# Interface substitutions in an antibody Fv designed against a DUF2493 protein

The target was a DUF2493 domain-containing protein. Its modelled binding site comprised a helix bearing both charged and nonpolar side chains, a largely hydrophobic patch on the adjacent strands, and the surrounding loops. All structures were computer-generated, and effects on binding were predicted from them rather than measured.

Target sequence: MKLLVCGGRDFMDRNIVFEVLDGVHAKRRIEVIIHGCARGADRLAGQWAKARGVLCAEVEAHWAAHGKGAGPRRNRAMLSLGPDGVVAFPGGDGTLNMIRIAEEAGIKVWLPCGMPEYKPTAPAGR

Starting Fv: VH: QVQLQESGPGLVKPSQTLSLTCSFSGFSSKYGFAGIGWIRQPSGKGLEWLAHITNDDGKYYNPSLKSRLTISKDTSKNQVSLKITSVTAADTAVYFCAHEFFLGGGLDYWGQGTLVTVSS VL: DIQMTQSTSSLSASVGDRVTITCRASQSINNYLNWYQQKPGKAVKLLIYYADNLESGVPSRFSGSGSGTDYTLTISSLQQEDFATYFCQQDYGNLWTFGQGTKLEIK

Co-folded model of the target and the binder:
Amino acid sequence: MKLLVCGGRDFMDRNIVFEVLDGVHAKRRIEVIIHGCARGADRLAGQWAKARGVLCAEVEAHWAAHGKGAGPRRNRAMLSLGPDGVVAFPGGDGTLNMIRIAEEAGIKVWLPCGMPEYKPTAPAGR
Amino acid sequence: QVQLQESGPGLVKPSQTLSLTCSFSGFSSKYGFAGIGWIRQPSGKGLEWLAHITNDDGKYYNPSLKSRLTISKDTSKNQVSLKITSVTAADTAVYFCAHEFFLGGGLDYWGQGTLVTVSS
Amino acid sequence: DIQMTQSTSSLSASVGDRVTITCRASQSINNYLNWYQQKPGKAVKLLIYYADNLESGVPSRFSGSGSGTDYTLTISSLQQEDFATYFCQQDYGNLWTFGQGTKLEIK
Repeated sequence: MKLLVCGGRDFMDRNIVFEVLDGVHAKRRIEVIIHGCARGADRLAGQWAKARGVLCAEVEAHWAAHGKGAGPRRNRAMLSLGPDGVVAFPGGDGTLNMIRIAEEAGIKVWLPCGMPEYKPTAPAGR
Repeated sequence: QVQLQESGPGLVKPSQTLSLTCSFSGFSSKYGFAGIGWIRQPSGKGLEWLAHITNDDGKYYNPSLKSRLTISKDTSKNQVSLKITSVTAADTAVYFCAHEFFLGGGLDYWGQGTLVTVSS
Repeated sequence: DIQMTQSTSSLSASVGDRVTITCRASQSINNYLNWYQQKPGKAVKLLIYYADNLESGVPSRFSGSGSGTDYTLTISSLQQEDFATYFCQQDYGNLWTFGQGTKLEIK
């Protein structure tokens, strides 16, 4: 399975990301993680892939070339890699954009923590 | 191991409300539960989807039956319930619950089914 | 509302035969198509999900193919235990539908 992972830059809960991805992997083997190279959820998904020996496809946004449009362009580029599904951790407008365009493309999105907006009660760590 | 078991009244009179419960076990965490659906099968006929409920409390109903259906979950008891109002003989069927695997992975675990007969 | 059609309601075959069961959607469903097996008195079993992915524990003689509106389940060499009813089901949206079923019988 090619799995796209997104979420907020401030989503730092490594234990949740690892528990979720371990659960998916145990049921349906993940062959490659696709993420957008942002901090937070994206970086944690990359760390999971490294720790589990799973391949990772990373798509960087080019902020110097595209300005504020770099995030949405990067998100559409990730869809062109043909993900079989999206796991979205809580996040802001970039995560909502990713969810919306994935659904428009007919790609299933799973929200393991429910609502995409992250509102931590205590620091998750850096 | 993941297990699902349906329970229901067996016999229901016309015009009454049919209440069904799906009890599930064997999921390793709250993040392992994606959704539970209800499917029925009248004797000698095909499978008909009724409703499903997701881990984020999304509720979806067969449009032809939507006015009569209510799905709910009680995660503290590991149960999903379905109510069907104003039953008729056409609601006589075997009722299954099934676990929905997230990301389009199908209905990967099914209960054995429970027969409900609507008769006066 | 997405209708799923299995044009063949019953099919006769012998052990060792190659069997193909077809399913058509009323619109494109982007490979969100699952196949199930049901035997009398048994729980329904998932065989294939997302058009062509084999569920864990399902024998490799089962395979799925297709895209858009047209999908097939293939059994490469029919075994005695494969005589059952087979259903396709779409989960493209949140409103699922099943095909009518195809009963596979001993010839």

Binder residues are labelled HC (heavy chain) or LC (light chain), and unlabelled residues belong to the target. Numbering is sequential along each chain and follows no antibody scheme. Each variant was made from, and compared with, the best design at that point, termed the parent sequence.

## HC contacts with the strands and helix

For HC L103E, in CDR-H3, binding was expected to fall sharply. HC Leu103 had rested against Met1, Gly85, Lys108, Val109 and Trp110, with its backbone hydrogen-bonded to Arg28. The variant could not be placed reliably on the target and was discarded. Burying a carboxylate in this mostly nonpolar pocket probably carried a high desolvation cost.

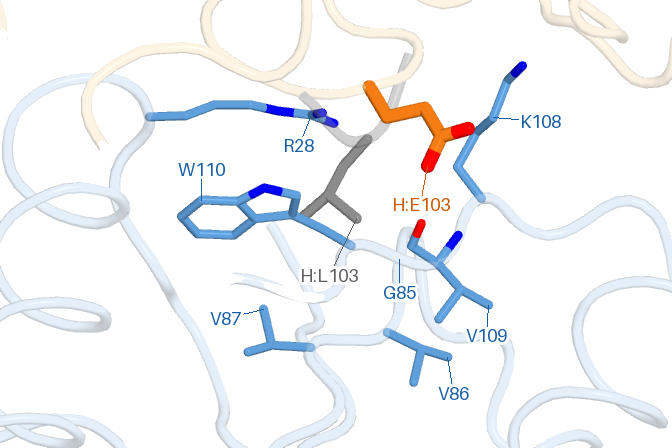
HC L103E laid onto the parent pose near Gly85, Val109 and Trp110, with the old side chain gray, the new one orange and target residues blue. Each close-up shows one of several predicted models, with close polar atoms joined by dashes; the discussion ignores those that don't recur across predictions.

Carrying HC N55L, in CDR-H2, the binder was predicted to interact far more weakly than the parent sequence. HC Asn55 had hydrogen-bonded to Trp110, and no dependable pose emerged for the variant. A leucine side chain is similar in size but cannot form that bond, which may have mattered in this arrangement of the loop. Asparagine was retained.

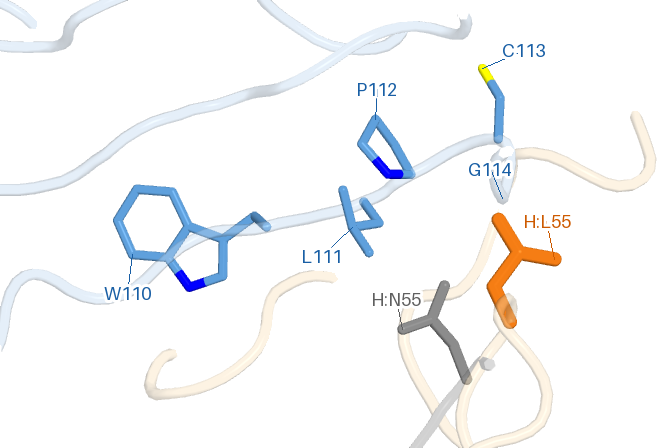
HC N55L beside Trp110, Leu111 and Pro112.

Combining HC Y31L in CDR-H1 with HC F101L in CDR-H3 made no appreciable difference to predicted complex formation. HC Leu31 kept the tyrosine's contacts with Glu19 and Val20 but not those with Ile16 and Pro112. HC Leu101 gave up packing against Lys27 and Arg28 and only grazed Trp110. A hydrogen bond to Glu19 passed from HC Ser29 to HC Ser28, and LC Tyr32 lost its bond to the Lys108 backbone. The contacts did not explain why these losses were tolerated, and the parent sequence was kept.

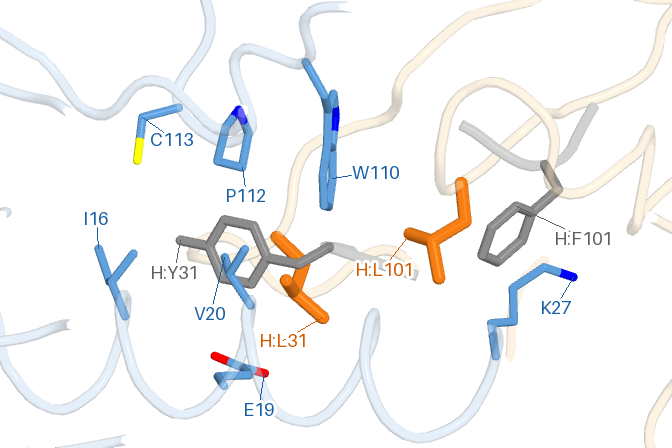
HC Y31L and HC F101L with Glu19, Val20, Lys27 and Trp110.

## CDR-H1 and the LC edge of the interface

Together, HC G32F in CDR-H1 and LC Y49Q in the framework helped predicted binding. HC Gly32 had made no consistent contact, whereas phenylalanine lay against Glu19, Val20, Gly23 and Trp110. Because Gly23 lacks a side chain, it plausibly left room for a ring to bridge helix and strand. LC Gln49 replaced the tyrosine's packing against Arg28 with hydrogen bonds to that residue and the Lys27 backbone. The two contributions could not be separated, and both substitutions were carried forward.

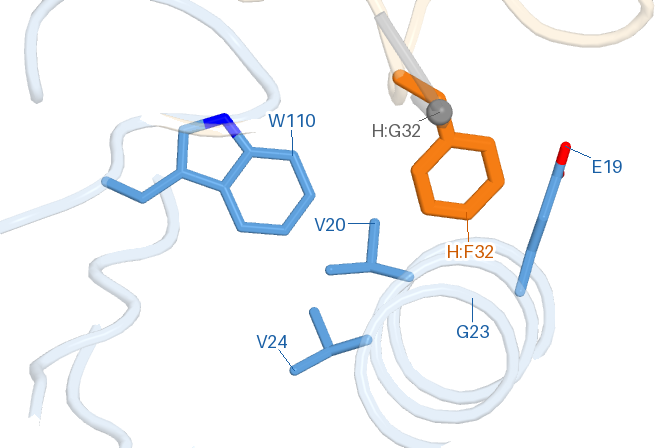
HC G32F with Glu19, Val20, Gly23 and Trp110.

LC G93I, in CDR-L3, produced tighter modelled binding than the parent sequence and was adopted. The glycine backbone had hydrogen-bonded to Lys108, while isoleucine made only marginal contact with that residue. These contacts did not account for the gain, although a β-branched residue may have restricted the loop's flexibility.

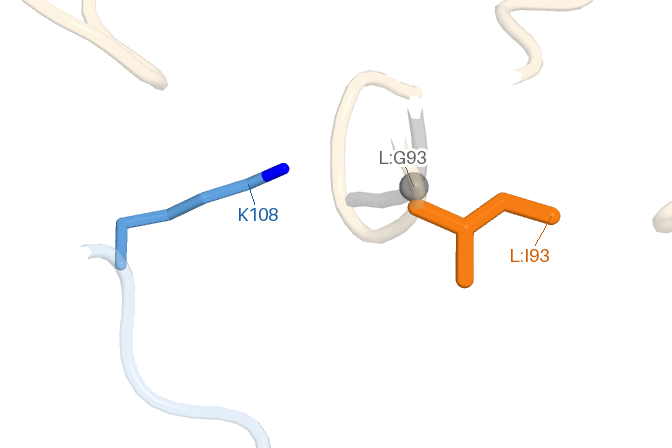
LC G93I next to Lys108.

With HC Y31R, binding was expected to fall. The CDR-H1 tyrosine had covered Ile16, Glu19, Val20, Pro112 and Cys113, but arginine reached only Ile16 and formed no salt bridge with Glu19. HC Phe32 also lost contact with Trp110, and LC Tyr32 lost a hydrogen bond to the Asp84 backbone. Given the earlier tolerance of leucine, this patch appeared to prefer hydrophobic side chains to a charged one. The variant was set aside.

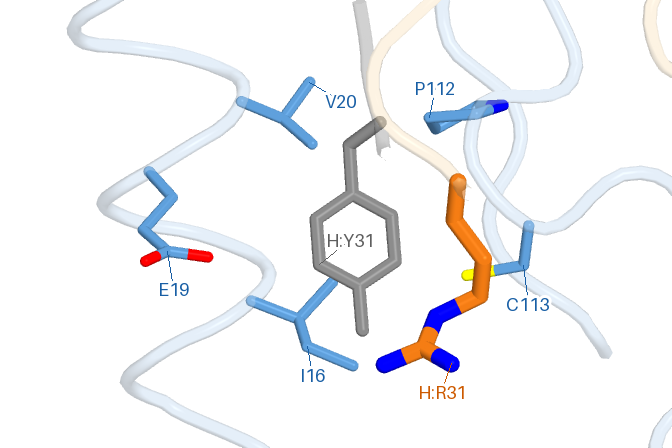
HC Y31R with Ile16, Glu19, Val20, Pro112 and Cys113.

## CDR-H2, CDR-L3 and neighbouring loops

A variant carrying HC D56H and HC D57G in CDR-H2, along with LC Y92L in CDR-L3, formed a stronger predicted interaction than the parent sequence. HC Asp56 had lain against Leu111 and Gly114. In a shifted pose, histidine contacted Ile16 and Cys113, hydrogen-bonded to Glu19 and made a backbone-to-backbone bond with Pro112. HC Gly57 brushed Pro112 and Cys113, where aspartate had made no lasting contact, and LC Leu92 traded a backbone hydrogen bond to Lys108 for packing against Gly106.

Elsewhere, HC Ala34 met Trp110 and HC Thr54 engaged Pro112, while HC Ser29 released Glu19 and HC Tyr31 left both Ile16 and Glu19. Removing two negative charges may have let CDR-H2 approach the acidic Glu19, although this variant did not isolate any one substitution. All three entered the parent sequence.

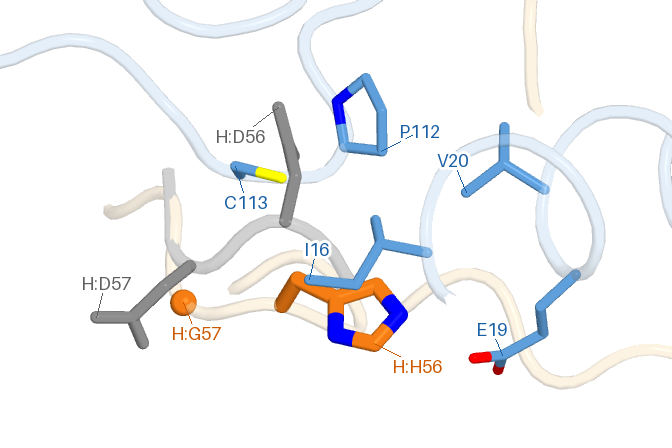
HC D56H and HC D57G near Ile16, Glu19, Pro112 and Cys113, with the parent laid onto the variant's pose.

The computed consequence of HC K30E in CDR-H1 with HC Y60F in CDR-H2 was a loss of binding. HC Lys30 had only skimmed Lys27, and glutamate made no stable contact despite its complementary charge. HC Phe60 kept the tyrosine's contact with Tyr118 but exchanged Pro120 for Leu111. New contacts of HC Leu103 with Val24 and LC Leu92 with Pro123 apparently did not offset other losses: HC Phe32 left Val20 and Trp110, and HC His56 lost its backbone bond to Pro112. Neither substitution was kept.

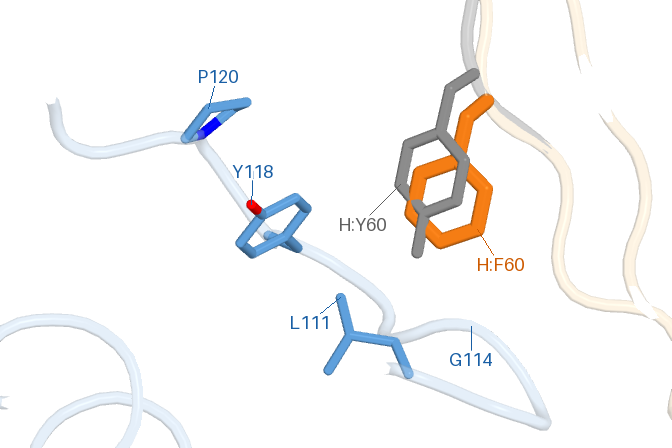
HC Y60F with Leu111, Tyr118 and Pro120.

HC A34Q in CDR-H1, combined with LC L92Y and LC L95P in CDR-L3, severely hindered predicted binding. The Fv adopted a different pose. HC Gln34 contacted Trp110 as alanine had, LC Tyr92 lay against Arg126 instead of Gly106, and LC Pro95 lost the leucine's contact with Pro120. Crowding beside Trp110 or a proline-induced change in the loop could have contributed, but the cause was unresolved. The variant was discarded.

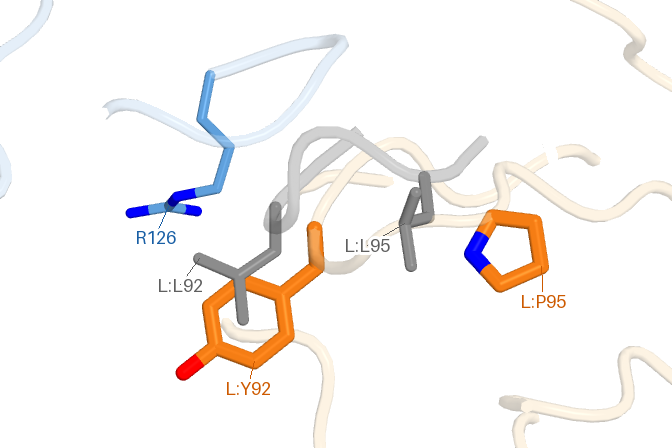
LC L92Y and LC L95P with Arg126, the parent being laid onto the variant's pose.

Compared with the parent sequence, HC G58V in CDR-H2 with HC F101E and HC L103Y in CDR-H3 produced much looser modelled binding. The pose shifted, and HC Val58 met Pro120, whereas glycine had lightly touched Pro112, Cys113 and Gly114. HC Glu101 merely grazed Lys27, without the ring's packing against Lys27 and Arg28. HC Tyr103 contacted Val24 and Trp110 but lost the leucine's contacts with Met1, Leu3, Gly85 and Val87, suggesting a poor fit to the pocket. HC Tyr31 regained Ile16, but HC Phe32 left Glu19 and Val20, and HC Ala34 left Trp110. No single substitution could be blamed, and none was retained.

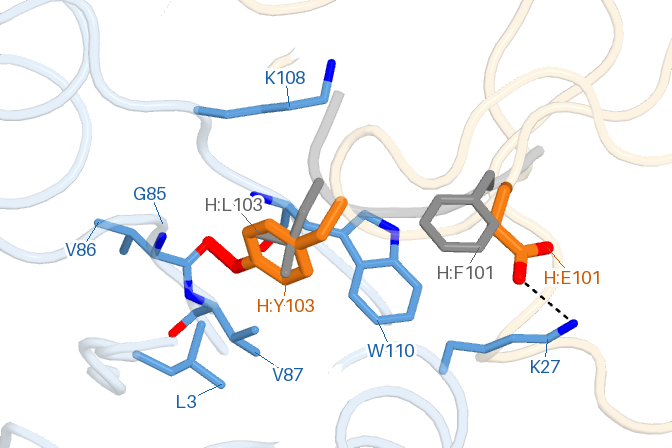
HC L103Y and HC F101E with Leu3, Lys27, Val87 and Trp110.

For HC G58T with LC L92D, binding was expected to drop steeply. In a different pose, HC Thr58 made slight contact with Glu103 in place of the loop around Cys113, and LC Asp92 exchanged packing against Gly106 for a backbone hydrogen bond to Lys108. Both variants with a β-branched residue at HC position 58 had thus fared poorly, possibly because CDR-H2 needed glycine's conformational freedom, although each carried other substitutions. The parent sequence was unchanged.

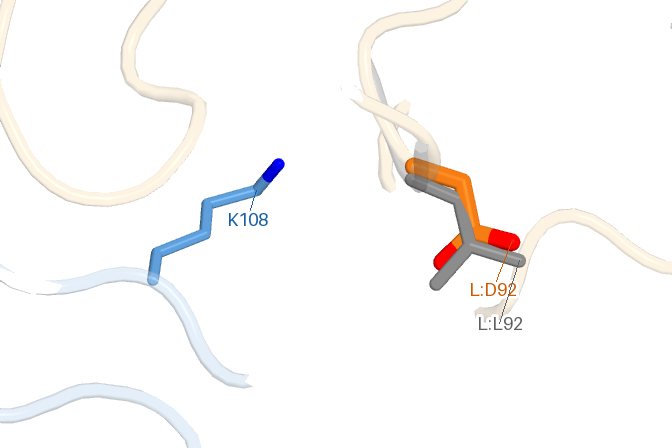
LC L92D beside Lys108, with the parent laid onto the variant's pose.

Carrying HC H56N alone, the binder formed a far weaker predicted interaction than the parent sequence. Asparagine lost the histidine's contacts with Ile16, Glu19, Pro112 and Cys113, instead packing against Leu111 and bonding to the Val109 and Leu111 backbones. As the pose shifted, HC Ser29 and HC Tyr31 returned to the helix, while HC Thr54 released Pro112 and HC Tyr60 left Tyr118. The imidazole, offering both a flat packing surface and hydrogen bonding, probably anchored the parent pose. Histidine was retained.

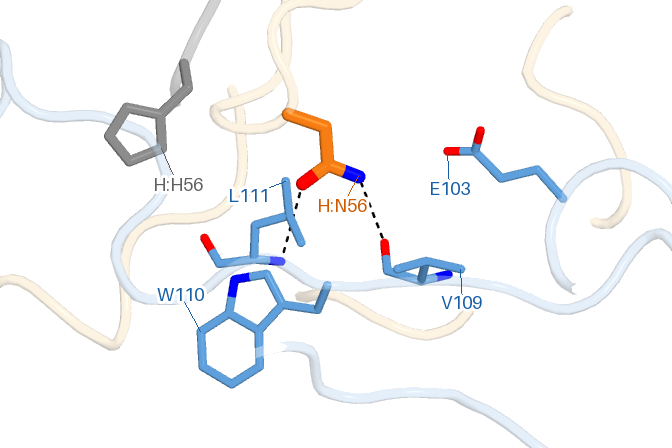
HC H56N near Val109, Trp110 and Leu111, with the parent laid onto the variant's pose.

## The CDR-L1 rim and the hydrophobic centre

LC N30G, in CDR-L1, left predicted complex formation essentially unchanged. Asparagine had packed against Gly106 and hydrogen-bonded to its backbone. Glycine made no persistent contact, and LC Ile93 also lost its contact with Ala122. These peripheral interactions seemed to contribute little, perhaps because water competes well for exposed hydrogen bonds. The substitution was not adopted.

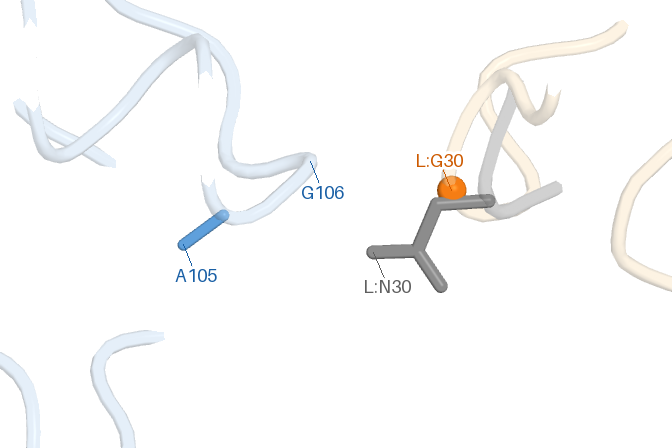
LC N30G beside Ala105 and Gly106.

In CDR-H3, HC L103F with HC G104R greatly hindered modelled binding. Phenylalanine kept Met1, Leu3 and Gly85 and added Val24, but lost Val87 and Trp110. HC Gly104 had just reached Lys108, whereas arginine found no stable partner. Although HC Glu100 gained a salt bridge with Lys108, HC Phe32 lost Glu19, Val20 and Gly23. Added bulk at either position may have lifted CDR-H1 from the helix, and the pair was discarded.

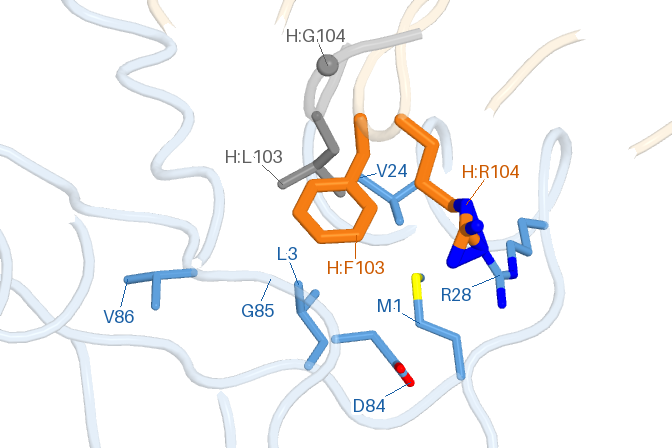
HC L103F and HC G104R with Met1, Leu3, Val24 and Gly85.

HC N55M produced predicted binding about equivalent to that of the parent sequence, which was kept. By this stage HC Asn55 no longer bonded to Trp110 and only brushed Glu19 and Pro112. Methionine packed against Glu19, Val20, Trp110 and Pro112, but HC Phe32 lost Glu19 and Val20, suggesting competition for one surface. The contrast with HC N55L may have reflected the altered pose or methionine's flexible, unbranched chain.

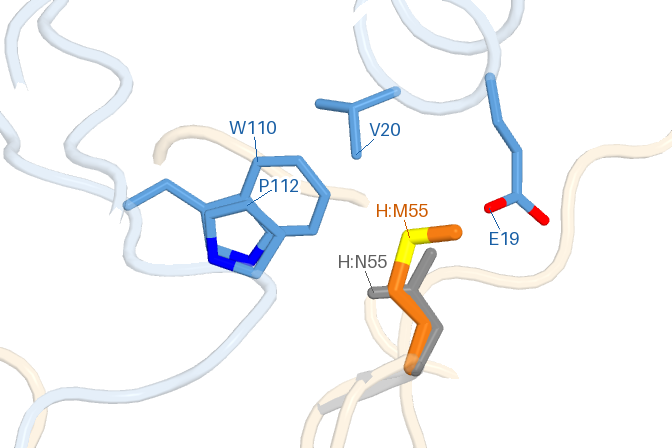
HC N55M with Glu19, Val20, Trp110 and Pro112.

## The interface as a whole

The best design carried HC G32F, HC D56H, HC D57G, LC Y49Q, LC Y92L and LC G93I. Its interface was modelled with confidence, and it was predicted to bind far better than the starting Fv.

Final Fv: VH: QVQLQESGPGLVKPSQTLSLTCSFSGFSSKYFFAGIGWIRQPSGKGLEWLAHITNHGGKYYNPSLKSRLTISKDTSKNQVSLKITSVTAADTAVYFCAHEFFLGGGLDYWGQGTLVTVSS VL: DIQMTQSTSSLSASVGDRVTITCRASQSINNYLNWYQQKPGKAVKLLIQYADNLESGVPSRFSGSGSGTDYTLTISSLQQEDFATYFCQQDLINLWTFGQGTKLEIK

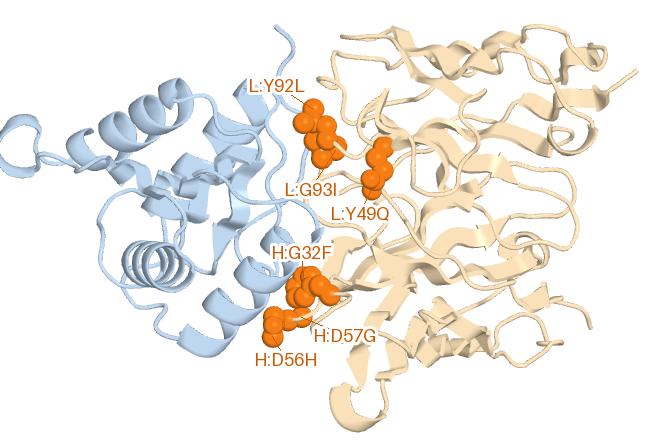
The final complex, with the target pale blue, the binder pale orange and side chains differing from the start shown as orange spheres.

The predictions favored a hydrophobic centre around Trp110, with an aliphatic leucine at HC position 103 in the pocket on the strands and an aromatic ring at HC position 32 against the helix. HC Phe101 and HC Phe102 covered Lys27 and Arg28. In CDR-H2, histidine was preferred at HC position 56, accompanied by a hydrogen-bonding HC Thr54 and glycines at HC positions 57 and 58. LC Tyr32, LC Asp91 and LC Asn94 supplied polar partners for Lys108, although they were never varied, while aliphatic residues at LC positions 92, 93 and 95 met the outer loops.

The predictions disfavored an acidic residue at HC position 103, asparagine at HC position 56 and, in the earlier pose, arginine at HC position 31 or leucine at HC position 55. On evidence from combined substitutions only, they also discouraged added bulk at HC positions 58, 103 and 104. New contacts generally brought no predicted benefit when they displaced HC Phe32 or HC His56.